Scientist: A methionine juts from a helix of the target, an SCP2 sterol-binding domain-containing protein from Achromobacter, and both interface helices of our minibinder lean on it.

The target sequence is: MQDDTILGTGLRALAQRWERNGYQLMSRRLEGALGREFRFECAGEPAMSVKLTASTAEISPADPAQPAYATIAMGAADWKQVFSGKWSVMTVVLGGRSNFPKHERRYIMQLSMLMQALLLLEA

The starting binder is: MSRRERRVRELRRKIAVIVDVVFRVPESSPEGRAMREAKLDALVDVDLDDPRELEAALRNLVSSIPVLMARRGRRSLREFLRRVRAA

Predicted structure:
Amino acid sequence: MQDDTILGTGLRALAQRWERNGYQLMSRRLEGALGREFRFECAGEPAMSVKLTASTAEISPADPAQPAYATIAMGAADWKQVFSGKWSVMTVVLGGRSNFPKHERRYIMQLSMLMQALLLLEA
Amino acid sequence: MSRRERRVRELRRKIAVIVDVVFRVPESSPEGRAMREAKLDALVDVDLDDPRELEAALRNLVSSIPVLMARRGRRSLREFLRRVRAA
Repeated sequence: MQDDTILGTGLRALAQRWERNGYQLMSRRLEGALGREFRFECAGEPAMSVKLTASTAEISPADPAQPAYATIAMGAADWKQVFSGKWSVMTVVLGGRSNFPKHERRYIMQLSMLMQALLLLEA
Repeated sequence: MSRRERRVRELRRKIAVIVDVVFRVPESSPEGRAMREAKLDALVDVDLDDPRELEAALRNLVSSIPVLMARRGRRSLREFLRRVRAA
């Protein structure tokens, strides 16, 4: 059941691409976020936790009792456009919210660029 | 929605397109990486509700396109400009 969610399907596909190629895409700014939880939220689905290492992307259901390092939330239609490669996370975030702490903006911008680069990896 | 709010949204979309196309590809040279990081840092500090700051940020990003796209060829530049115009 959980595996058929928009977030579960999309994040697992990206995690596989990260595990194959992520070290080639590592940004110096993303290094400071390794091991920290990025939380992904989609209305109508359980929230998901993603933790990056240099070689893996660990995906699990989010624990609401623990704080996330940064949270990316959008609706199902927006997530479908993001995972299809039509829109970036940054396009949706900039269109919807104007006030983020600096560290959230930096990492959301870096993560958005990473996700777009991973979506271009067809193999 | 006001004229100002519509302008802010338009500028944000154009900036997002430029970032998505220009900055997603790893830069192989130390100088190129430094320029990319400096341009991203400048965006973190922009007042996202101020159209004058957004216009200046957009202008700064556009001025960087020739340098950042130099290795990608003319076809890639045309496709990039098409996406920016459509945004």

What holds them together?

Colleague: Every structure and every effect on binding here comes from computation, not measurement. That methionine is the target's Met113. The binder's first helix lies across it and the target's Met90 and Leu94, while its second helix and the following loop reach the target's Arg29, Lys102, Arg105, Arg106 and Met109. Each step edits the template, meaning the best binder so far.

Scientist: What does R12L/D41Y do to the starting design?

Colleague: It is predicted to be damaging, and no reliable pose emerges. Arg12, in the first helix, packed against the target's Leu94 and hydrogen-bonded to its backbone. Asp41, in the second, formed salt bridges with the target's Arg29 and Arg106. Neither replacement is charged, and either loss could matter.

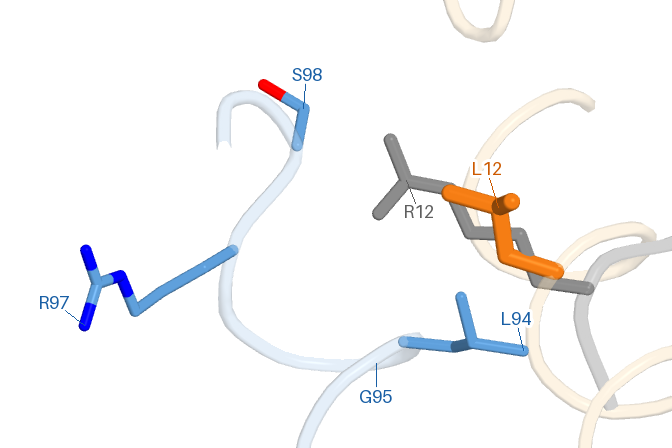
R12L near target Leu94 and Gly95, overlaid on the earlier pose, with the old side chain gray, the new one orange and target residues blue. Only one of the repeated predictions is pictured each time, with dashes for its possible hydrogen bonds; some don't hold up in repeat predictions, and the text doesn't count them.

Scientist: And R36G/K39Y, both in the second helix?

Colleague: The modelled interface improves greatly, and this becomes the template. Neither old residue had a steady contact. Tyr39 now packs against the target's Met90, Met109 and Met113 and hydrogen-bonds to the Met109 backbone, while Gly36 grazes the target's Arg29 and Met113. Flexible methionines mould well around aromatic rings, which may explain the gain, though the edits came together. The pose also shifts: the binder's Phe23 gains the target's Ser88, Ser112 and Gln116, and its Asp41 loses the bridge to Arg106.

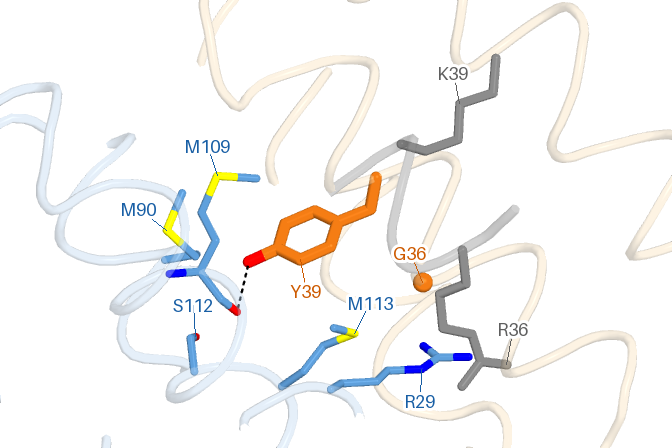
R36G/K39Y near target Met90, Met109 and Met113, with the old binder overlaid on the new pose.

Scientist: How does V17E/F23Q fare in the first helix?

Colleague: The pair is predicted to be damaging. Position 17 makes no steady contact either way. Gln23 hydrogen-bonds to the target's Ser88 and Ser112 and still lies against Met113 and Gln116. Perhaps those bonds cannot repay the loss of a flat, rigid ring.

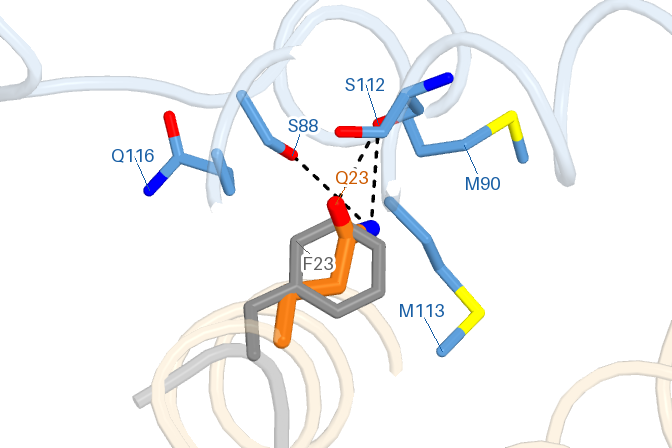
F23Q among target Ser88, Ser112, Met113 and Gln116.

Scientist: What about R24V/E27Y, at the end of that helix and in the next loop?

Colleague: The modelled interface deteriorates sharply. Val24, like the arginine, only brushes the target's Leu120. Tyr27 packs against the target's Leu25, Met113 and Ala117, but gives up the glutamate's salt bridge with target Arg29. The binder's Tyr39 also loses its hydrogen bond. The added packing seems a poor trade for these polar links.

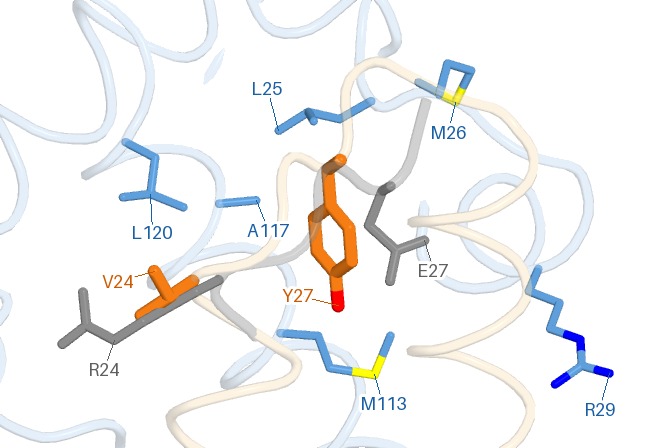
R24V/E27Y near target Leu25, Arg29, Met113 and Leu120.

Scientist: Suppose the first helix takes A16L/F23I.

Colleague: That is predicted to be very damaging. Leu16 keeps the alanine's contact with the target's Leu94 and adds Thr91. Ile23 keeps the target's Ser88 and Gln116 but no longer reaches Ser112 or Met113, and the binder's Tyr39 again loses its hydrogen bond. A branched side chain may fit poorly where the ring lay, or Leu16 may crowd the interface.

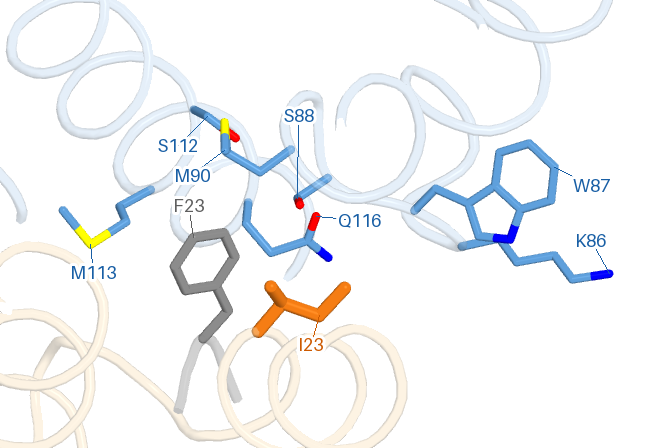
F23I near target Ser88, Ser112, Met113 and Gln116.

Scientist: What happens with G36K/L43Y in the second helix?

Colleague: The modelled interface deteriorates badly, leaving no dependable pose. Gly36 sat just against the target's Arg29 and Met113, where a lysine would add bulk and bring like charges together. Leu43 packed on the target's Met109 and made a backbone hydrogen bond with Arg105, and tyrosine may be too large there. Both explanations are conjecture.

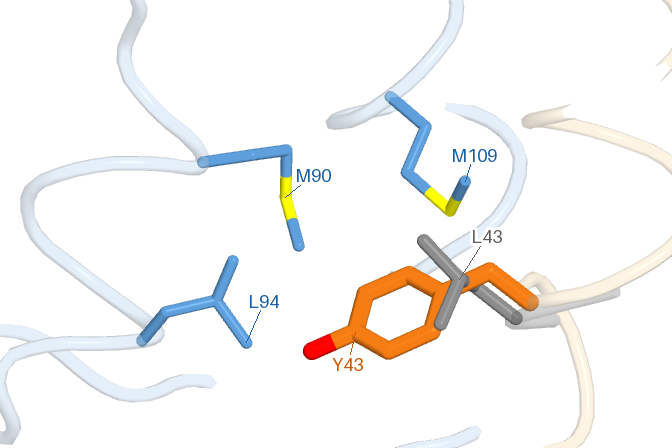
L43Y near target Met90, Leu94 and Met109.

Scientist: And I15S/Y39L, one edit in each helix?

Colleague: The prediction is heavily damaging, and the pose moves. Ser15 rests on the target's Leu94, which the isoleucine only skimmed. Leu39 hardly reaches the target's Met109, losing the tyrosine's methionine packing and hydrogen bond. That suggests greasiness cannot replace the ring's reach, although the serine may contribute.

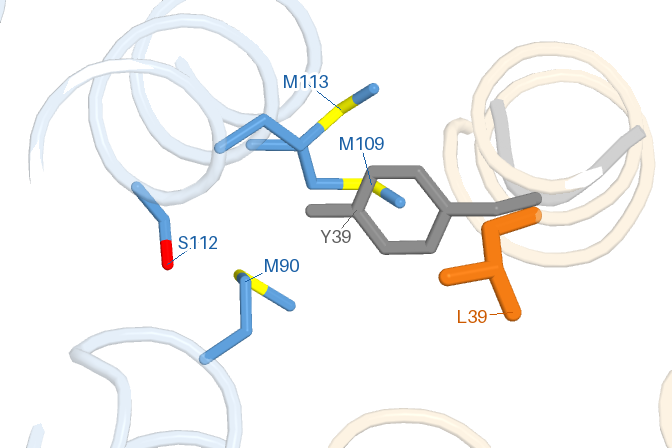
Y39L near target Met90, Met109 and Met113.

Scientist: How about the loop edits E27D/V46L?

Colleague: Conservative as they look, they are predicted to be severely damaging, and the binder cannot be placed with confidence. Aspartate keeps the charge of Glu27 but may be too short to bridge to the target's Arg29. Val46 bonded to the target's Arg105 through the backbone, so any harm from leucine might come through crowding or loop shape.

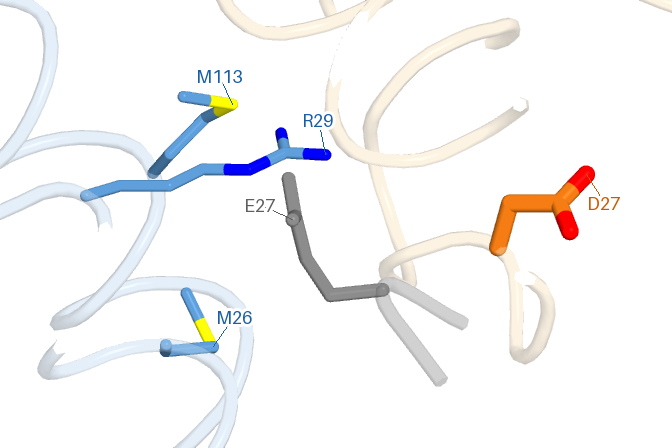
E27D near target Arg29 and Met113, overlaid on the earlier pose.

Scientist: What comes of V19I/V46Q?

Colleague: The modelled interface deteriorates steeply, again without a trustworthy pose. Val19, in the first helix, lightly touched the target's Met90, and isoleucine adds just one carbon. Glutamine at 46 could in principle keep the backbone bond to the target's Arg105. The contacts do not explain so large a change.

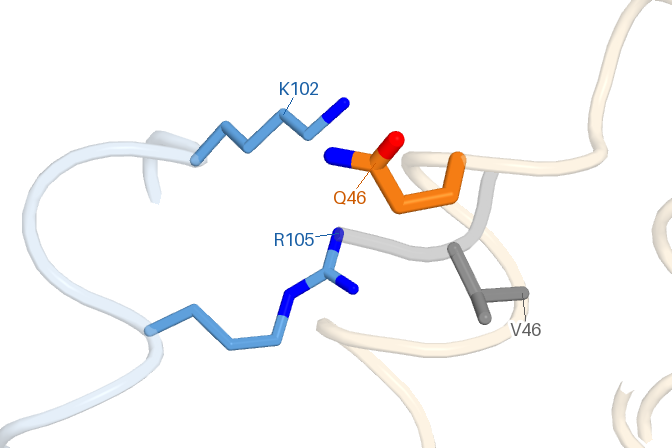
V46Q near target Lys102 and Arg105, overlaid on the earlier pose.

Scientist: Take R24I/S28I, where the first helix meets its loop.

Colleague: This is predicted to be strongly damaging. Position 28 stays clear of the target, while Ile24 packs against the target's Met113, Ala117 and Leu120, well beyond the arginine's light touch. But the binder shifts. Its Asp20 and Asp41 regain polar links, while its Phe23 leaves the target's Ser88 and Ser112 and its Ala16 swaps Leu94 for Met90. The new packing may draw it into a poorer position.

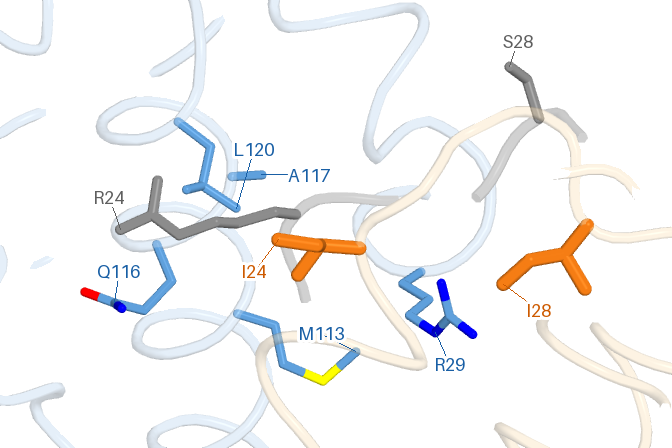
R24I/S28I near target Met113, Ala117 and Leu120, with the old binder overlaid on the new pose.

Scientist: And R24W/E37L?

Colleague: Here the modelled interface deteriorates drastically, and no pose is convincing. Arg24 had only marginal contact with the target's Leu120, as did Glu37, in the second helix, with the target's Arg29. Such faint contacts explain little, though every hydrophobic replacement at 24 so far belongs to a much poorer design.

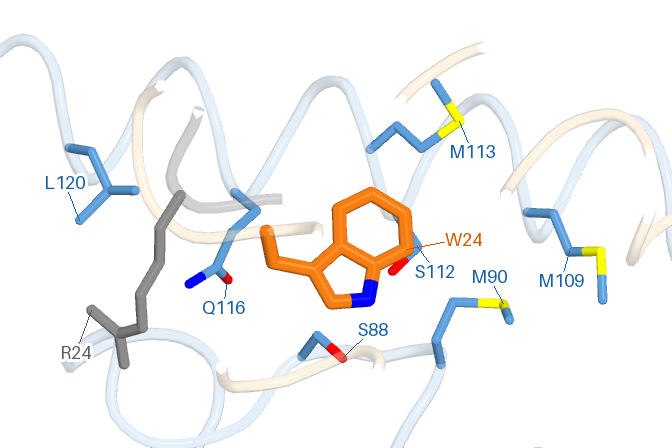
R24W near target Met113, Gln116 and Leu120.

Scientist: What does A34F/Y39A do in the second helix?

Colleague: It is predicted to be damaging. Position 34 has no steady target contact before or after. Ala39 scarcely meets the target's Met109, giving up the tyrosine's packing and hydrogen bond, and the binder's Phe23 loses the target's Ser88. This again points to the tyrosine, though the contacts do not say why the variant with leucine fared worse still.

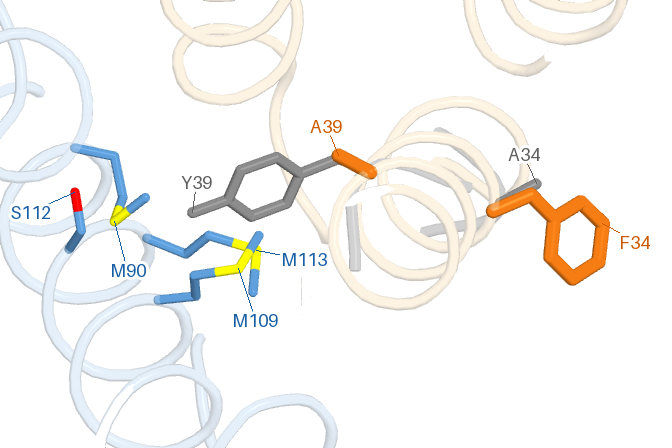
A34F/Y39A near target Met90, Met109 and Met113.

Scientist: Where does F23L/V44L leave us?

Colleague: The modelled interface deteriorates. Leu44, in the loop after the second helix, packs on the target's Arg106 as valine did. Leu23 holds the target's Met113 and Gln116 but loses Ser88 and Ser112, and the binder's Leu40 loses the target's Gln110. Leucine probably covers this partly polar patch less well than a ring.

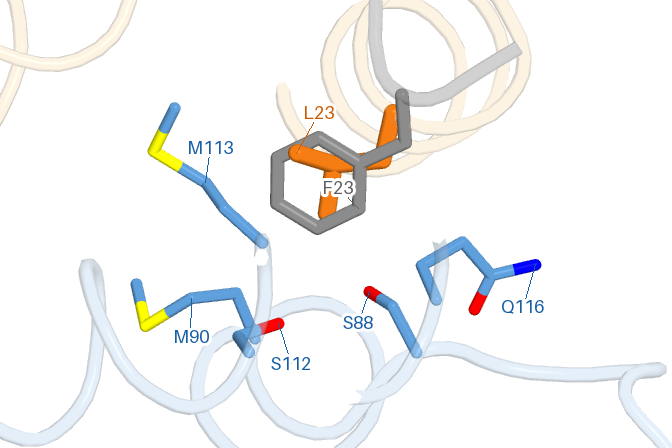
F23L near target Ser88, Ser112, Met113 and Gln116.

Scientist: What about F23H/E37Q?

Colleague: That is predicted to be advantageous, and it becomes the template. His23 keeps the phenylalanine's contacts, adds the target's Met90 and hydrogen-bonds to Ser112. Gln37 turns a faint contact with the target's Arg29 into a hydrogen bond. The binder's Ile15 and Val19 also settle on the target's Leu94, and its Val22 on Met113. A polar ring plausibly suits this mix of serines and methionines, but either edit could account for the gain.

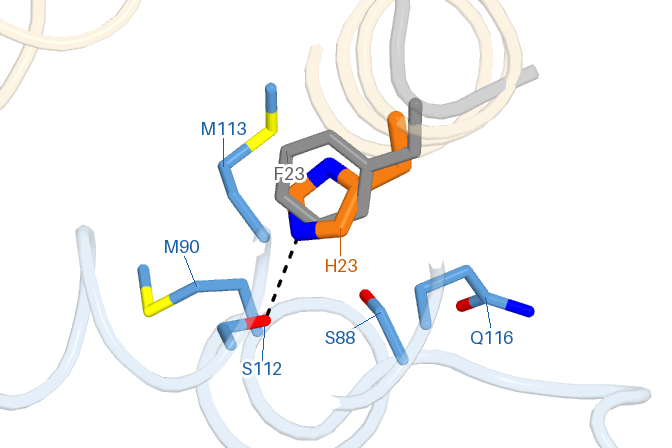
F23H among target Ser88, Met90, Ser112, Met113 and Gln116.

Scientist: How does that template take D20E/L40M?

Colleague: The pair is predicted to be tolerated, with no real gain, so the template stays. Asp20, in the first helix, just reached the target's Lys86, whereas the longer Glu20 packs on the target's Trp87 and hydrogen-bonds to Ser88 and Thr91. Met40 keeps the leucine's contacts with the target's Arg29, Met109 and Gln110 and adds Arg106. The cost of ordering longer, flexible side chains may offset the extra contacts.

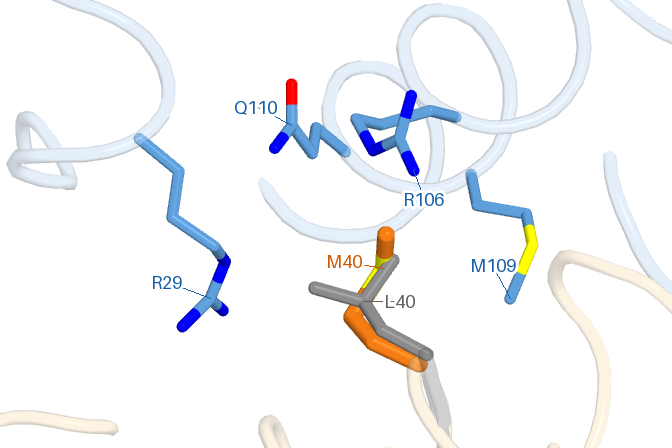
L40M near target Arg29, Arg106, Met109 and Gln110.

Scientist: And R12S/L43A?

Colleague: The modelled interface deteriorates severely, with no credible pose left. Serine is probably too short to copy Arg12's packing and hydrogen bond at the target's Leu94. Alanine removes most of the side chain that Leu43 laid on the target's Met109. The two effects cannot be separated.

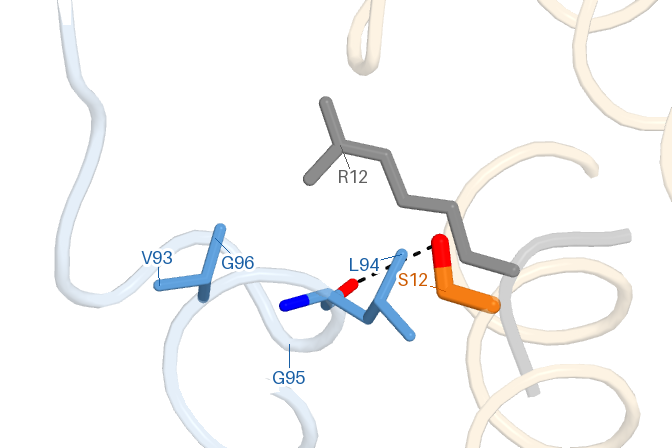
R12S near target Val93, Leu94 and Gly95.

Scientist: What follows from E10R/H23N in the first helix?

Colleague: It is predicted to be damaging. Position 10 has no steady contact with either charge. Asn23 keeps the hydrogen bond to the target's Ser112 but loses packing on Met90 and Ser112, and the binder's Val22 leaves the target's Met113. As with glutamine, hydrogen bonding without a ring appears insufficient.

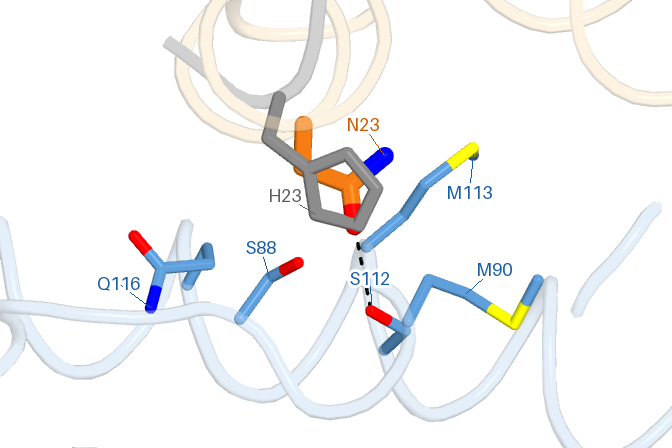
H23N near target Ser88, Met90, Ser112 and Met113.

Scientist: Consider E27N/V46W in the loops.

Colleague: The modelled interface deteriorates greatly, and the pose becomes uncertain. Glu27 packed on the target's Met113 and bridged to Arg29, and asparagine is both shorter and neutral. Tryptophan adds considerable bulk where Val46 made its backbone bond with the target's Arg105. Either could unseat the binder.

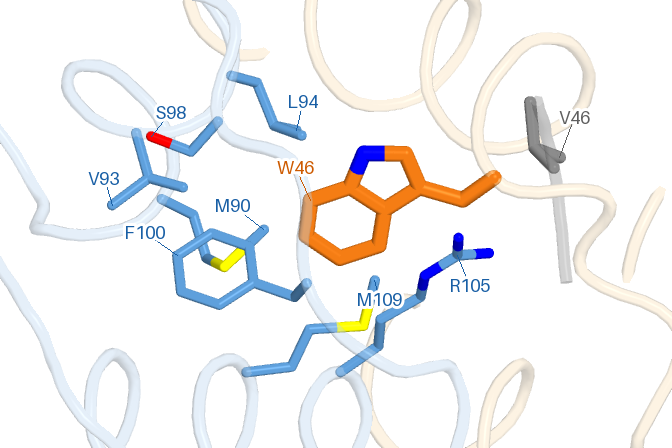
V46W near target Leu94, Phe100, Arg105 and Met109.

Scientist: And I15M/L40D?

Colleague: These are predicted to be tolerated, leaving the modelled interface about level and the template unchanged. Met15 packs on the target's Leu94 as isoleucine did. Asp40 exchanges the leucine's packing for a salt bridge with the target's Arg29, while the binder's Gln37 loses its bond to that arginine. The gains and losses may cancel.

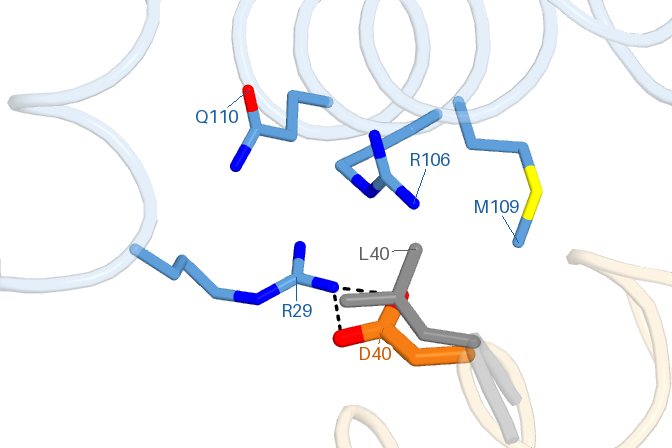
L40D near target Arg29, Met109 and Gln110.

Scientist: Which design comes out best overall?

Colleague: The one carrying R36G/K39Y and F23H/E37Q. Its modelled interface is confident and far better than the starting one.

Its sequence is: MSRRERRVRELRRKIAVIVDVVHRVPESSPEGRAMGQAYLDALVDVDLDDPRELEAALRNLVSSIPVLMARRGRRSLREFLRRVRAA

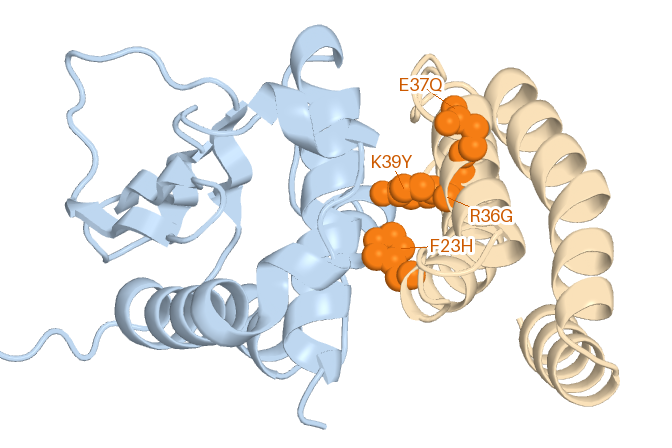
The final complex, with the target pale blue, the binder pale orange and side chains that differ from the start as orange spheres.

Scientist: So what does this target want from a binder?

Colleague: With the caution that every edit had a partner, the predictions favor rings against the target's methionines. That means tyrosine at binder position 39, spanning Met90, Met109 and Met113, and histidine at 23, covering the adjoining patch and bonding to Ser112. Aliphatic replacements at either position, or amides at 23, accompany poorer designs.

Around that core, they favor binder Arg12 at the target's Leu94, Glu27 and Gln37 facing the target's Arg29, and Leu43 on the target's Met109, with a small residue at 36 and valine at 46 beside the target's Arg105. Binder positions 15, 20 and 40 look more forgiving. They disfavor hydrophobic residues at 24, shortening or neutralizing Glu27, resizing Leu43 and enlarging Val46. Extra contacts alone do not bring stronger predicted binding, especially when they disturb the two rings.